Fitting a minibinder to nickel superoxide dismutase

The chemical problem at this site on nickel superoxide dismutase was to cover scattered aliphatic and aromatic side chains without stranding the polar groups between them. The surface spanned helices, loops and a little strand, and the partner was an 80-residue minibinder. All structures and binding outcomes here were computed, and none was measured.

Target sequence: MKNKLLDIVYPTNYAFAHCDIPCGIYDPHTAQLDALTVVRMNQLIADLGDDSERQTKLGRYMSVKETHAESCKNELRIIWADYFRPEHLEKYPELHDLFWKAMKNASKTRQQVSLEAAEELLESVRKIAEIFWASKGSETKRQAFPSPAGGEIVYPVSN

Starting binder: MNVSYYEFDGRLTFIYYSEDEFESPYMSEEELRDLIYDIAHHLGMEVYERDGYYYVRYRGREYRFVYVIVLAFFRIIYFE

A model of the two together, with the target as the first chain:
């Protein structure tokens, strides 16, 4: 037990999808949770009051938003480059467009406070997750995650 | 407790949501153990340790802890 912990605990602001997880493990949940975190940071920024903690909270929320938007892009790049194959593009011709839109919305909400871009990012990531699970032979469901951001996350329902 | 889980292709995944942002980018052995046990207890799954590894039993099958991903508000815990 004790020696295993040193090999498996990672910093809060990291989601290493390839080198830190055994090869061949791809899971779109990390990207979805990154996107949901970005949505939540945009919500919290919009709800900031003008109390004495405003400037500190804003700095924290902006930092978390930026790191999770970038983490989301990294997770998506790995799935796009390493999991999806040409036969998937034949069956799901919208796939590249979904990834491209996700990248653009992630960059927008990273650079600006934009709940709209964050929600569009999350929707693109959910659609990618639905295609991912479908490509592995699983049906999916969208299920509300118990978080204050609200919203839904895609889960596999078969197997 | 704010947790969800799923199983697919021999992999069991726990997703834990914390209402408060985690303060550390690292997770101690004690914190990981406590979280795994708390989640398993909440979900009604048998949990135990053997030969230095954590195990959870789900639908009659044993799954061994493999990896945790640490995000600002989430822990994603994988078992195989």

A script chose the replacements, making each set on the running best, which at first was the starting design.

Round 1 made P25I and A72V in binder loops, where P25 had grazed target Y10 and P11, and A72 had grazed target V64 and H68. Computationally, the variant bound far less favorably than the running best. No reliable pose emerged. Both new residues branch close to the backbone, which may have strained the loops, but their effects could not be separated.

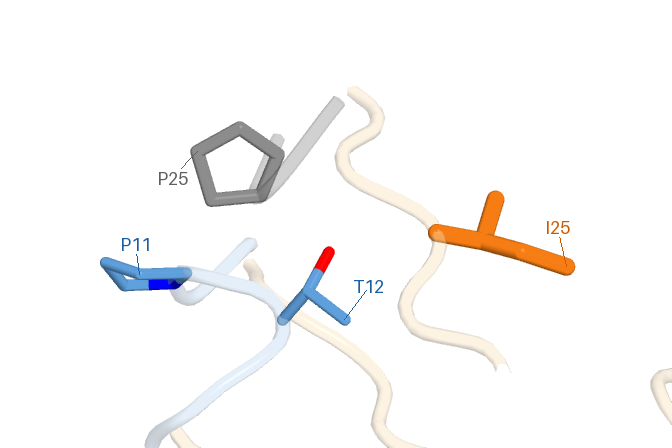
P25I laid onto the earlier pose near target P11 and T12, with the old side chain gray, the new one orange and target residues blue. Dashes in these pictures mark polar contacts in a single prediction; the text counts only contacts that most of the models share.

Round 2 combined T13Y with A72K. Binder T13, on the second strand, had brushed target D27, while A72 lay by target V64 and H68. The pair was predicted to make a far looser binder, and the complex could not be placed with confidence. Tyrosine may have been too bulky, or lysine poorly suited to a spot near target R60.

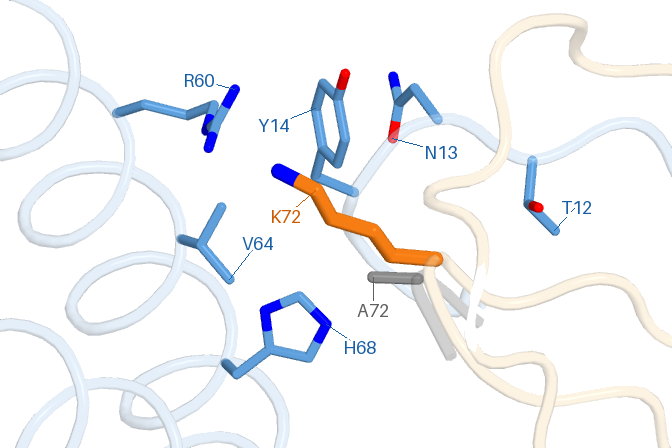
A72K with target R60, V64 and H68.

Round 3 tried F8W and A72T. Binder F8, on the first strand, had rested against target W133, K136 and S138, and A72 had only its light contacts. Engineered into the running best, these replacements preserved predicted binding and were not kept. W8 added target P156 and T72 hydrogen-bonded to target H68, but the pose shifted and binder Y6 lost target D27 and W133. Gains and losses apparently cancelled.

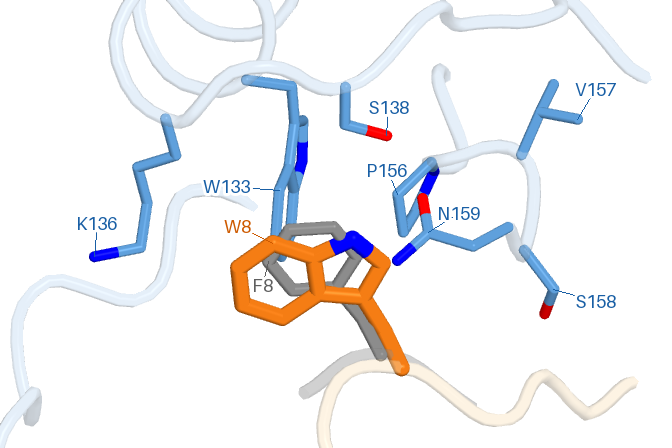
F8W with target W133, K136, S138 and P156.

Round 4 made S24N in a loop and F65Q on the fifth strand, where neither original residue had steadily touched the target. In the modelling, this variant performed worse than the running best, and its pose was uncertain. The contacts did not explain this, though losing a phenylalanine could have weakened the binder's own sheet.

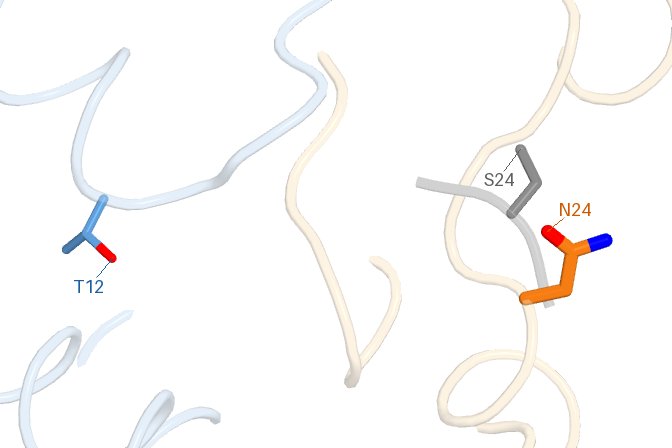
S24N near target T12.

Round 5 paired Y17S with F73W. Binder Y17, on the second strand, had covered target F145, S147 and P148, and the loop residue F73 had met target M41. The computed affinity seemed unchanged, so the running best stayed. In a shifted pose, S17 kept F145 and hydrogen-bonded to the backbone of target P146, while W73 spanned target T37, M41 and P148. The larger ring may have made up for the smaller residue at 17.

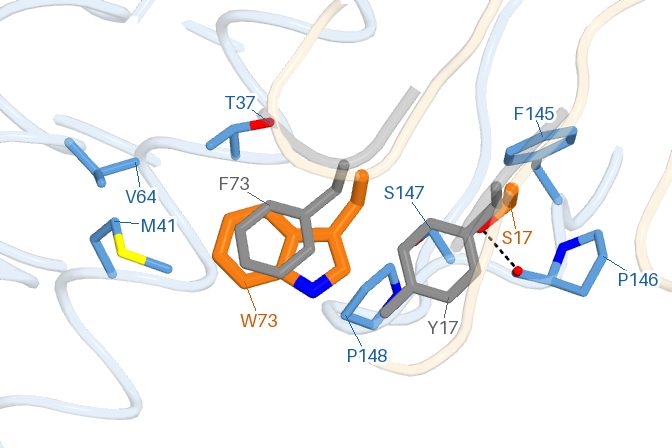
Y17S and F73W with target T37, M41, F145, P146 and P148.

Round 6 made Y17L and F74V. Besides the contacts of Y17, this involved those of binder F74, on the sixth strand, with target L33 and F145. Computationally, the variant bound less favorably than the running best and found no dependable pose. Since position 17 had accepted serine, albeit alongside W73, I suspected the lost ring at 74.

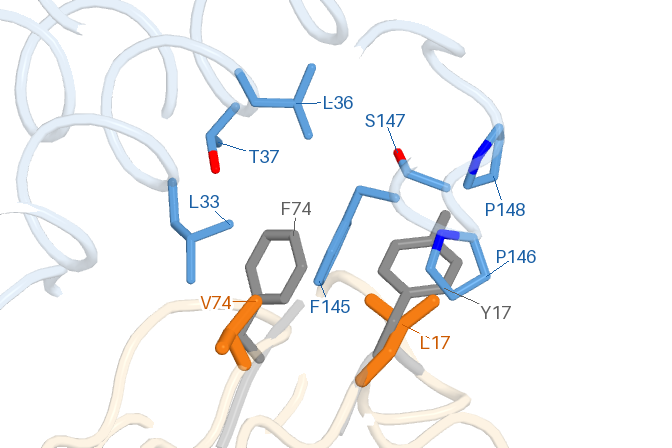
Y17L and F74V with target L33, F145, S147 and P148.

Round 7 brought F8S and Y67N. Binder F8 had lain against target W133, K136 and S138, and Y67, on the fifth strand, against target Y10 and I21. The pair was predicted to make a far looser binder, with no trustworthy pose. Small polar side chains probably could not replace the surface those rings had buried, though either change might have been responsible.

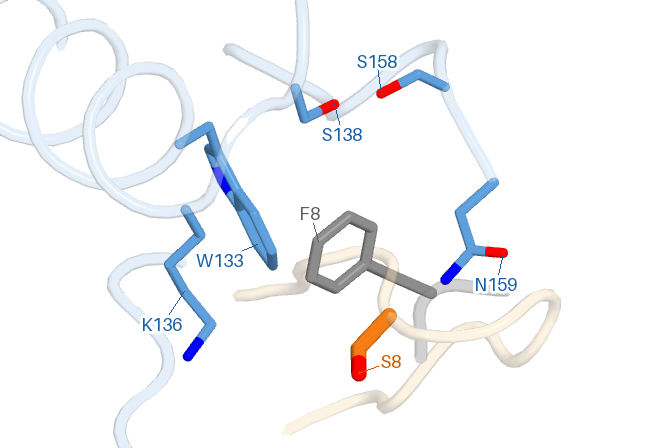
F8S laid onto the earlier pose by target W133, K136 and S138.

Round 8 tested E21Q and V70E. The binder loop residue E21 had formed a salt bridge with target R60, and V70, on the fifth strand, had touched target Y10. These replacements left predicted binding about where it was and were not kept. Neither new residue held a steady contact, but the pose moved and binder F22 settled against target M41, R60 and V64, perhaps compensating.

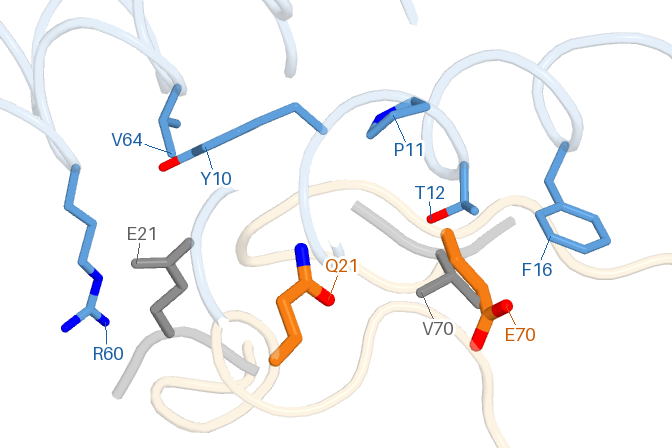
V70E and E21Q with target Y10, R60 and V64.

Round 9 made F74Y and I76V on the sixth strand. Binder F74 had contacted target L33 and F145, and I76 had contacted target T30 and L33. Against the target, the variant was predicted to perform better, and it became the running best. Y74 kept both partners, while V76 only skimmed L33. Binder I15 gained target L33, F22 gained target M41 and E7 made a backbone hydrogen bond to target S158, although the salt bridge to R60 went. Keeping the ring while trimming its neighbor may have let the sheet seat better, but neither replacement was tested alone.

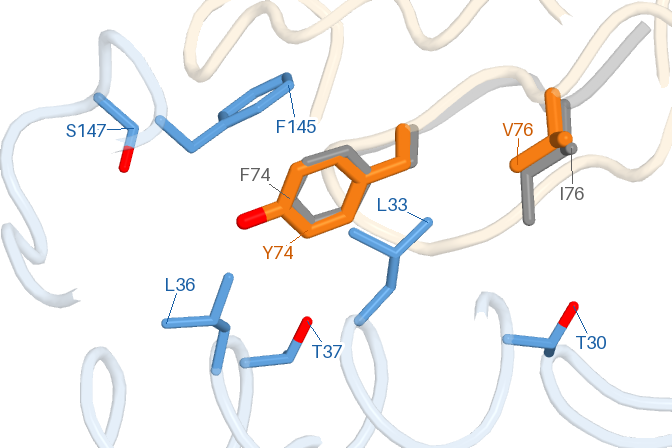
F74Y and I76V with target T30, L33 and F145.

Round 10 combined P25D with R33A. Binder P25 had lightly touched target Y10, P11 and Y14, and R33, in the binder's helix, had no steady partner. The modelled affinity seemed the same as that of the running best, which was retained. Neither new residue engaged the target, and in the shifted pose binder E29 lost target L6. Both positions appeared peripheral in this design.

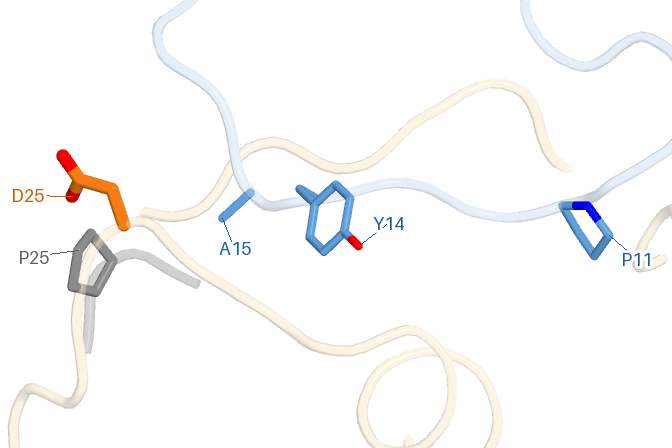
P25D with target P11, Y14 and A15.

Round 11 made V70P and A72L. Binder V70 had by then only brushed target P11 and Y14, and A72 had brushed target T37, V64 and H68. Computationally, this variant bound far more favorably and became the running best, carrying Y74 and V76 with it. P70 met target V9, and L72 nestled against target V64 and H68. The pose shifted, restoring the salt bridge to target R60 and bringing binder V76 onto target H29 and Y78 onto target I25, while a few other contacts lapsed. Leucine plausibly supplied apolar reach that alanine, valine and threonine lacked, without lysine's charge, and proline may have stiffened the approach to the loop. The credit belonged to the pair.

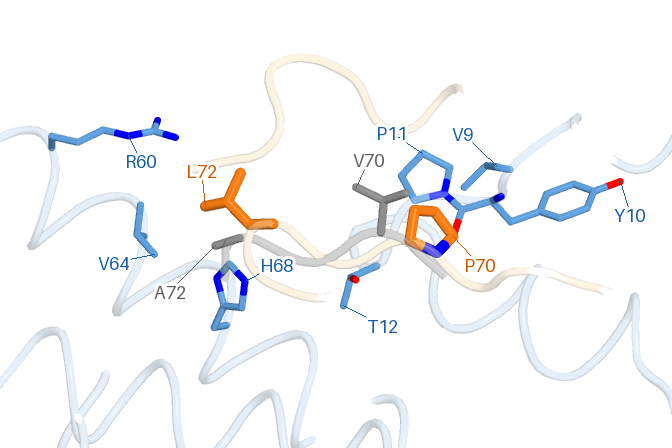
A72L and V70P with target V9, V64 and H68.

Round 12 tried I15V and Y67G. Binder I15, on the second strand, had contacted target L33 and F145, and Y67 had contacted target I21. The pair was predicted to make a far looser binder. V15 kept both partners, but G67 had none, and binder V76 and Y78 lost their hold on target H29 and I25. Glycine was the likelier culprit, since it removed the ring and is a poor strand former.

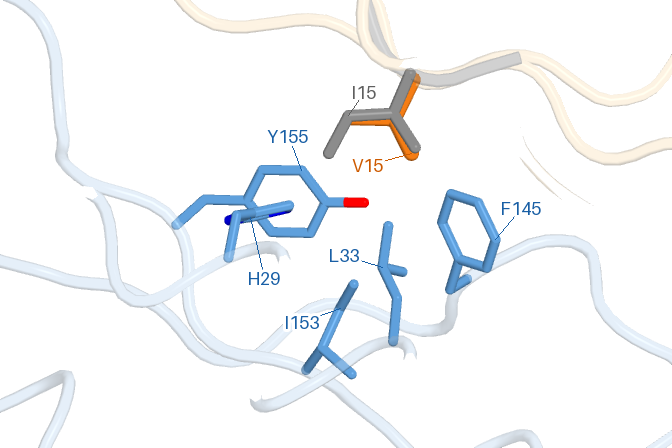
I15V with target H29, L33 and F145.

Round 13 paired Y53H with V66E. Binder Y53, on the fourth strand, had leaned on target K2, whereas V66, on the fifth, had no steady contact. Engineered into the running best, they greatly loosened predicted binding. The pose moved, H53 lost K2 and E66 just reached target H18. Those small changes hardly explained the drop; a charge in place of valine may have disturbed the binder's sheet.

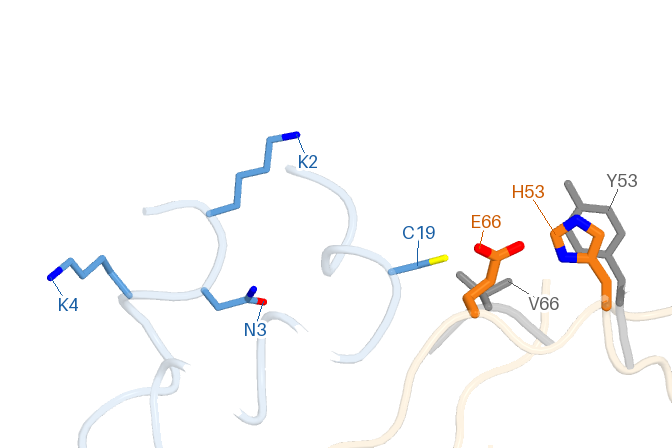
V66E and Y53H with target K2, N3 and K4.

Round 14 made R11Y and Y78F. Binder R11, on the second strand, had grazed target I25, while Y78, on the sixth, had lain against target I25 and H29 and hydrogen-bonded to the histidine. In the modelling, the variant performed far worse than the running best and gave no reliable pose. Phenylalanine lacks the hydroxyl that presumably made that bond, although a new ring at 11 could also have crowded the site.

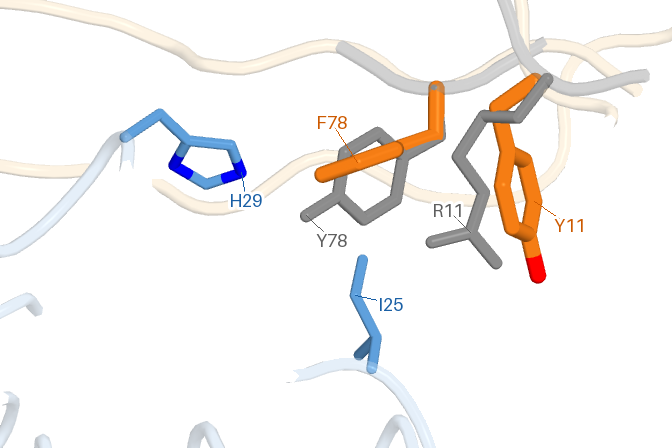
Y78F and R11Y laid onto the earlier pose by target I25 and H29.

Round 15 tested E21K and F73V. Binder E21 had paired with target R60, and F73 had covered target T37 and M41. The computed affinity appeared far lower. K21 put a positive charge beside R60, V73 made no steady contact, and the shifted binder lost the contacts of Y78. Neutral glutamine at 21 and tryptophan at 73 had been tolerated earlier, so repulsion and the missing ring were both plausible causes.

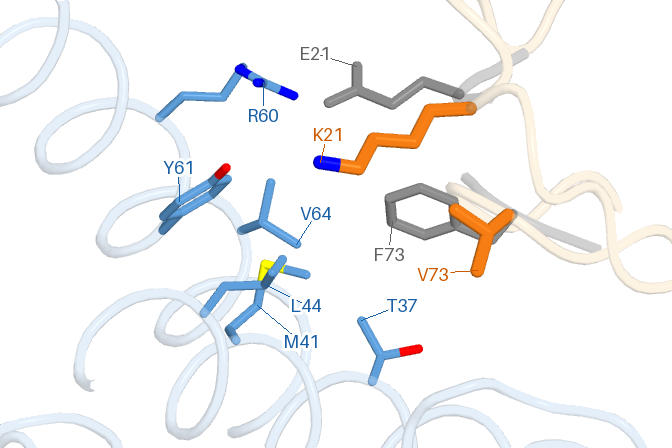
F73V and E21K with target T37, M41 and R60.

Round 16 brought S4V and L72H. Binder S4, on the first strand, had touched target F145 and Y155 and hydrogen-bonded to the latter, and L72 had contacted target V64 and H68. Computationally, the variant bound far less favorably than the running best. V4 kept both neighbors without the hydrogen bond, H72 kept only V64, and the pose shifted. Either the lost hydroxyl or the more polar residue at 72 could have been costly.

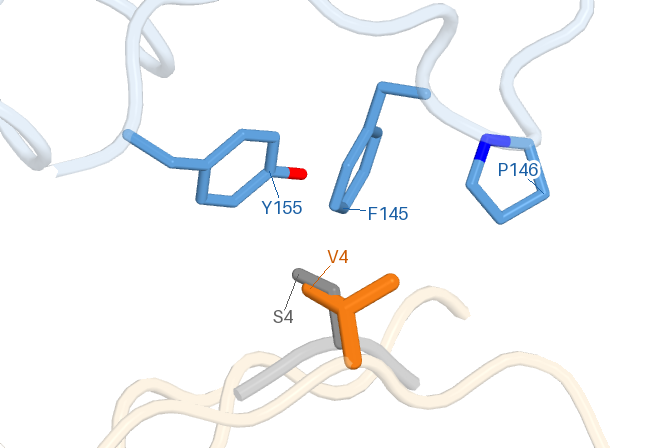
S4V with target F145, P146 and Y155.

Round 17 made Y26L and Y53E. The binder loop residue Y26 had skimmed target V9, and Y53 had rested on target K2. The variant was predicted to bind neither more tightly nor more loosely, and was not kept. In a shifted pose, L26 brushed target I8, E53 brushed target H18, and binder E7 hydrogen-bonded to target S158. The tyrosine at 53 thus seemed dispensable, pointing further toward V66E in round 13.

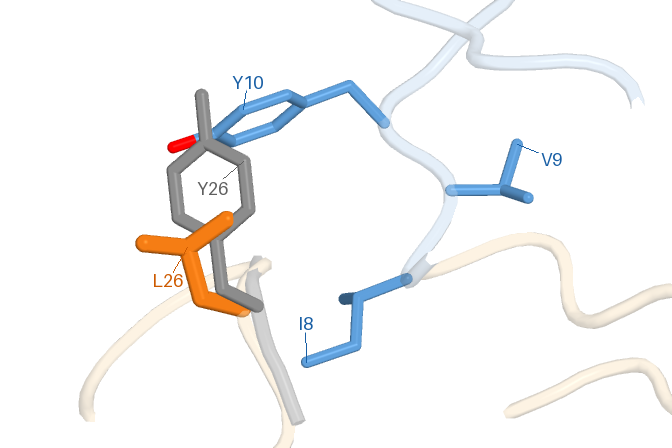
Y26L with target I8, V9 and Y10.

Round 18 combined E7D with F65H. Binder E7, on the first strand, had lightly touched target S158, and F65 now lay against target N3. Engineered into the running best, the replacements loosened predicted binding. D7 gained hydrogen bonds to S158, but H65 lost N3 and the shift pulled binder Y78 off target I25. As in round 4, a polar residue at 65 accompanied a decline, suggesting that the phenylalanine mattered.

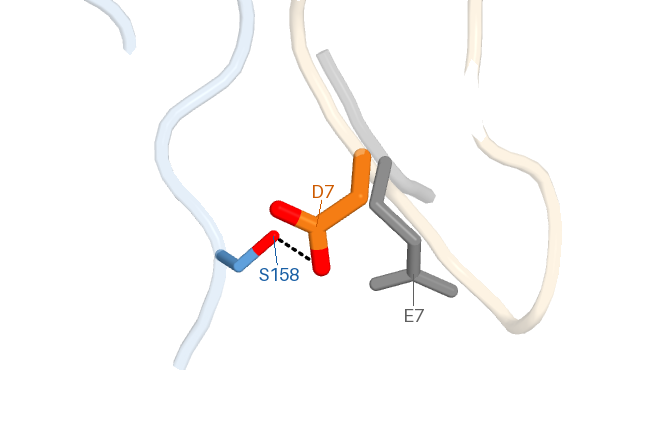
E7D with target S158.

Round 19 made S4R and M27I. Binder S4 had its hydrogen bond to target Y155 and its contact with F145, and the loop residue M27 had grazed target D7. Against the target, the variant was predicted to perform far worse. R4 spread over target Q143, F145, P146 and Y155 and bonded to the A144 backbone, while I27 made no steady contact. The pose shifted and the salt bridge to target R60 broke. Like valine, arginine gave up the bond to Y155, which may have helped set the binder's register.

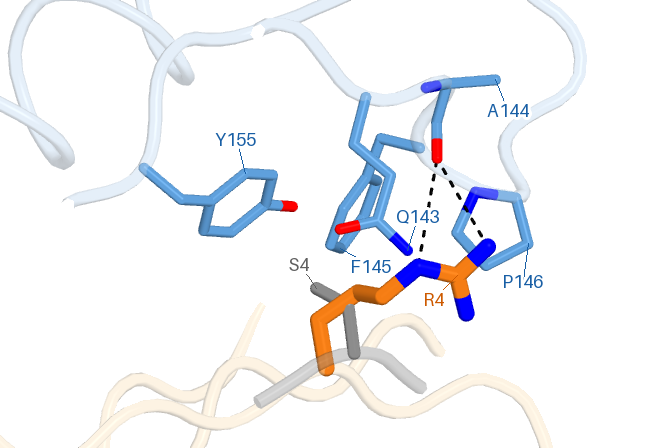
S4R with target Q143, A144, F145, P146 and Y155.

The best design overall came from round 11 and carried V70P, A72L, F74Y and I76V. It was predicted to bind far better than the start, with a confidently modelled interface.

Final binder: MNVSYYEFDGRLTFIYYSEDEFESPYMSEEELRDLIYDIAHHLGMEVYERDGYYYVRYRGREYRFVYVIPLLFYRVIYFE

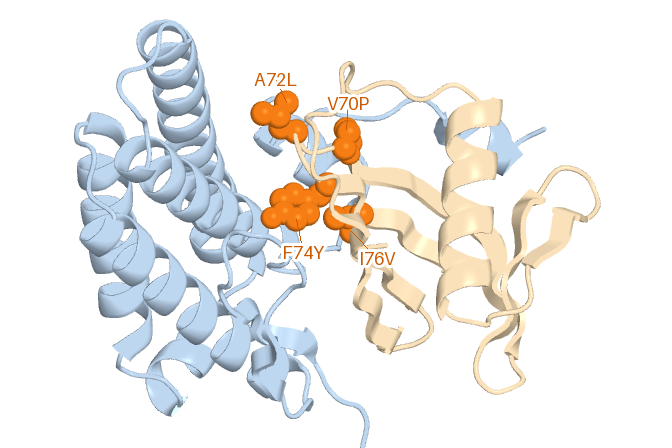
The whole final complex, with the target pale blue, the binder pale orange and the side chains that differ from the start as orange spheres.

Because replacements always came in pairs, single-position preferences remained inferences. The predictions favored an apolar core running from the binder's fifth strand into its sixth: P70 on target V9, L72 on V64 and H68, an aromatic at 73 on T37 and M41, Y74 on L33 and F145, and a compact V76 by H29. They also favored aromatic rings at binder 8, against target W133, and at 65 and 67, against target N3 and I21.

Among polar contacts, they favored a small serine at binder 4 for target Y155, tyrosine at 78 for target H29, and an acidic or neutral residue at 21 facing target R60. Binder positions 17, 25, 26, 33 and 53 each tolerated change in at least one pairing. The predictions argued against shrinking the interface aromatics without compensation, putting lysine beside R60, placing charge at binder 66 or 72, and adding peripheral hydrogen bonds at the expense of packing.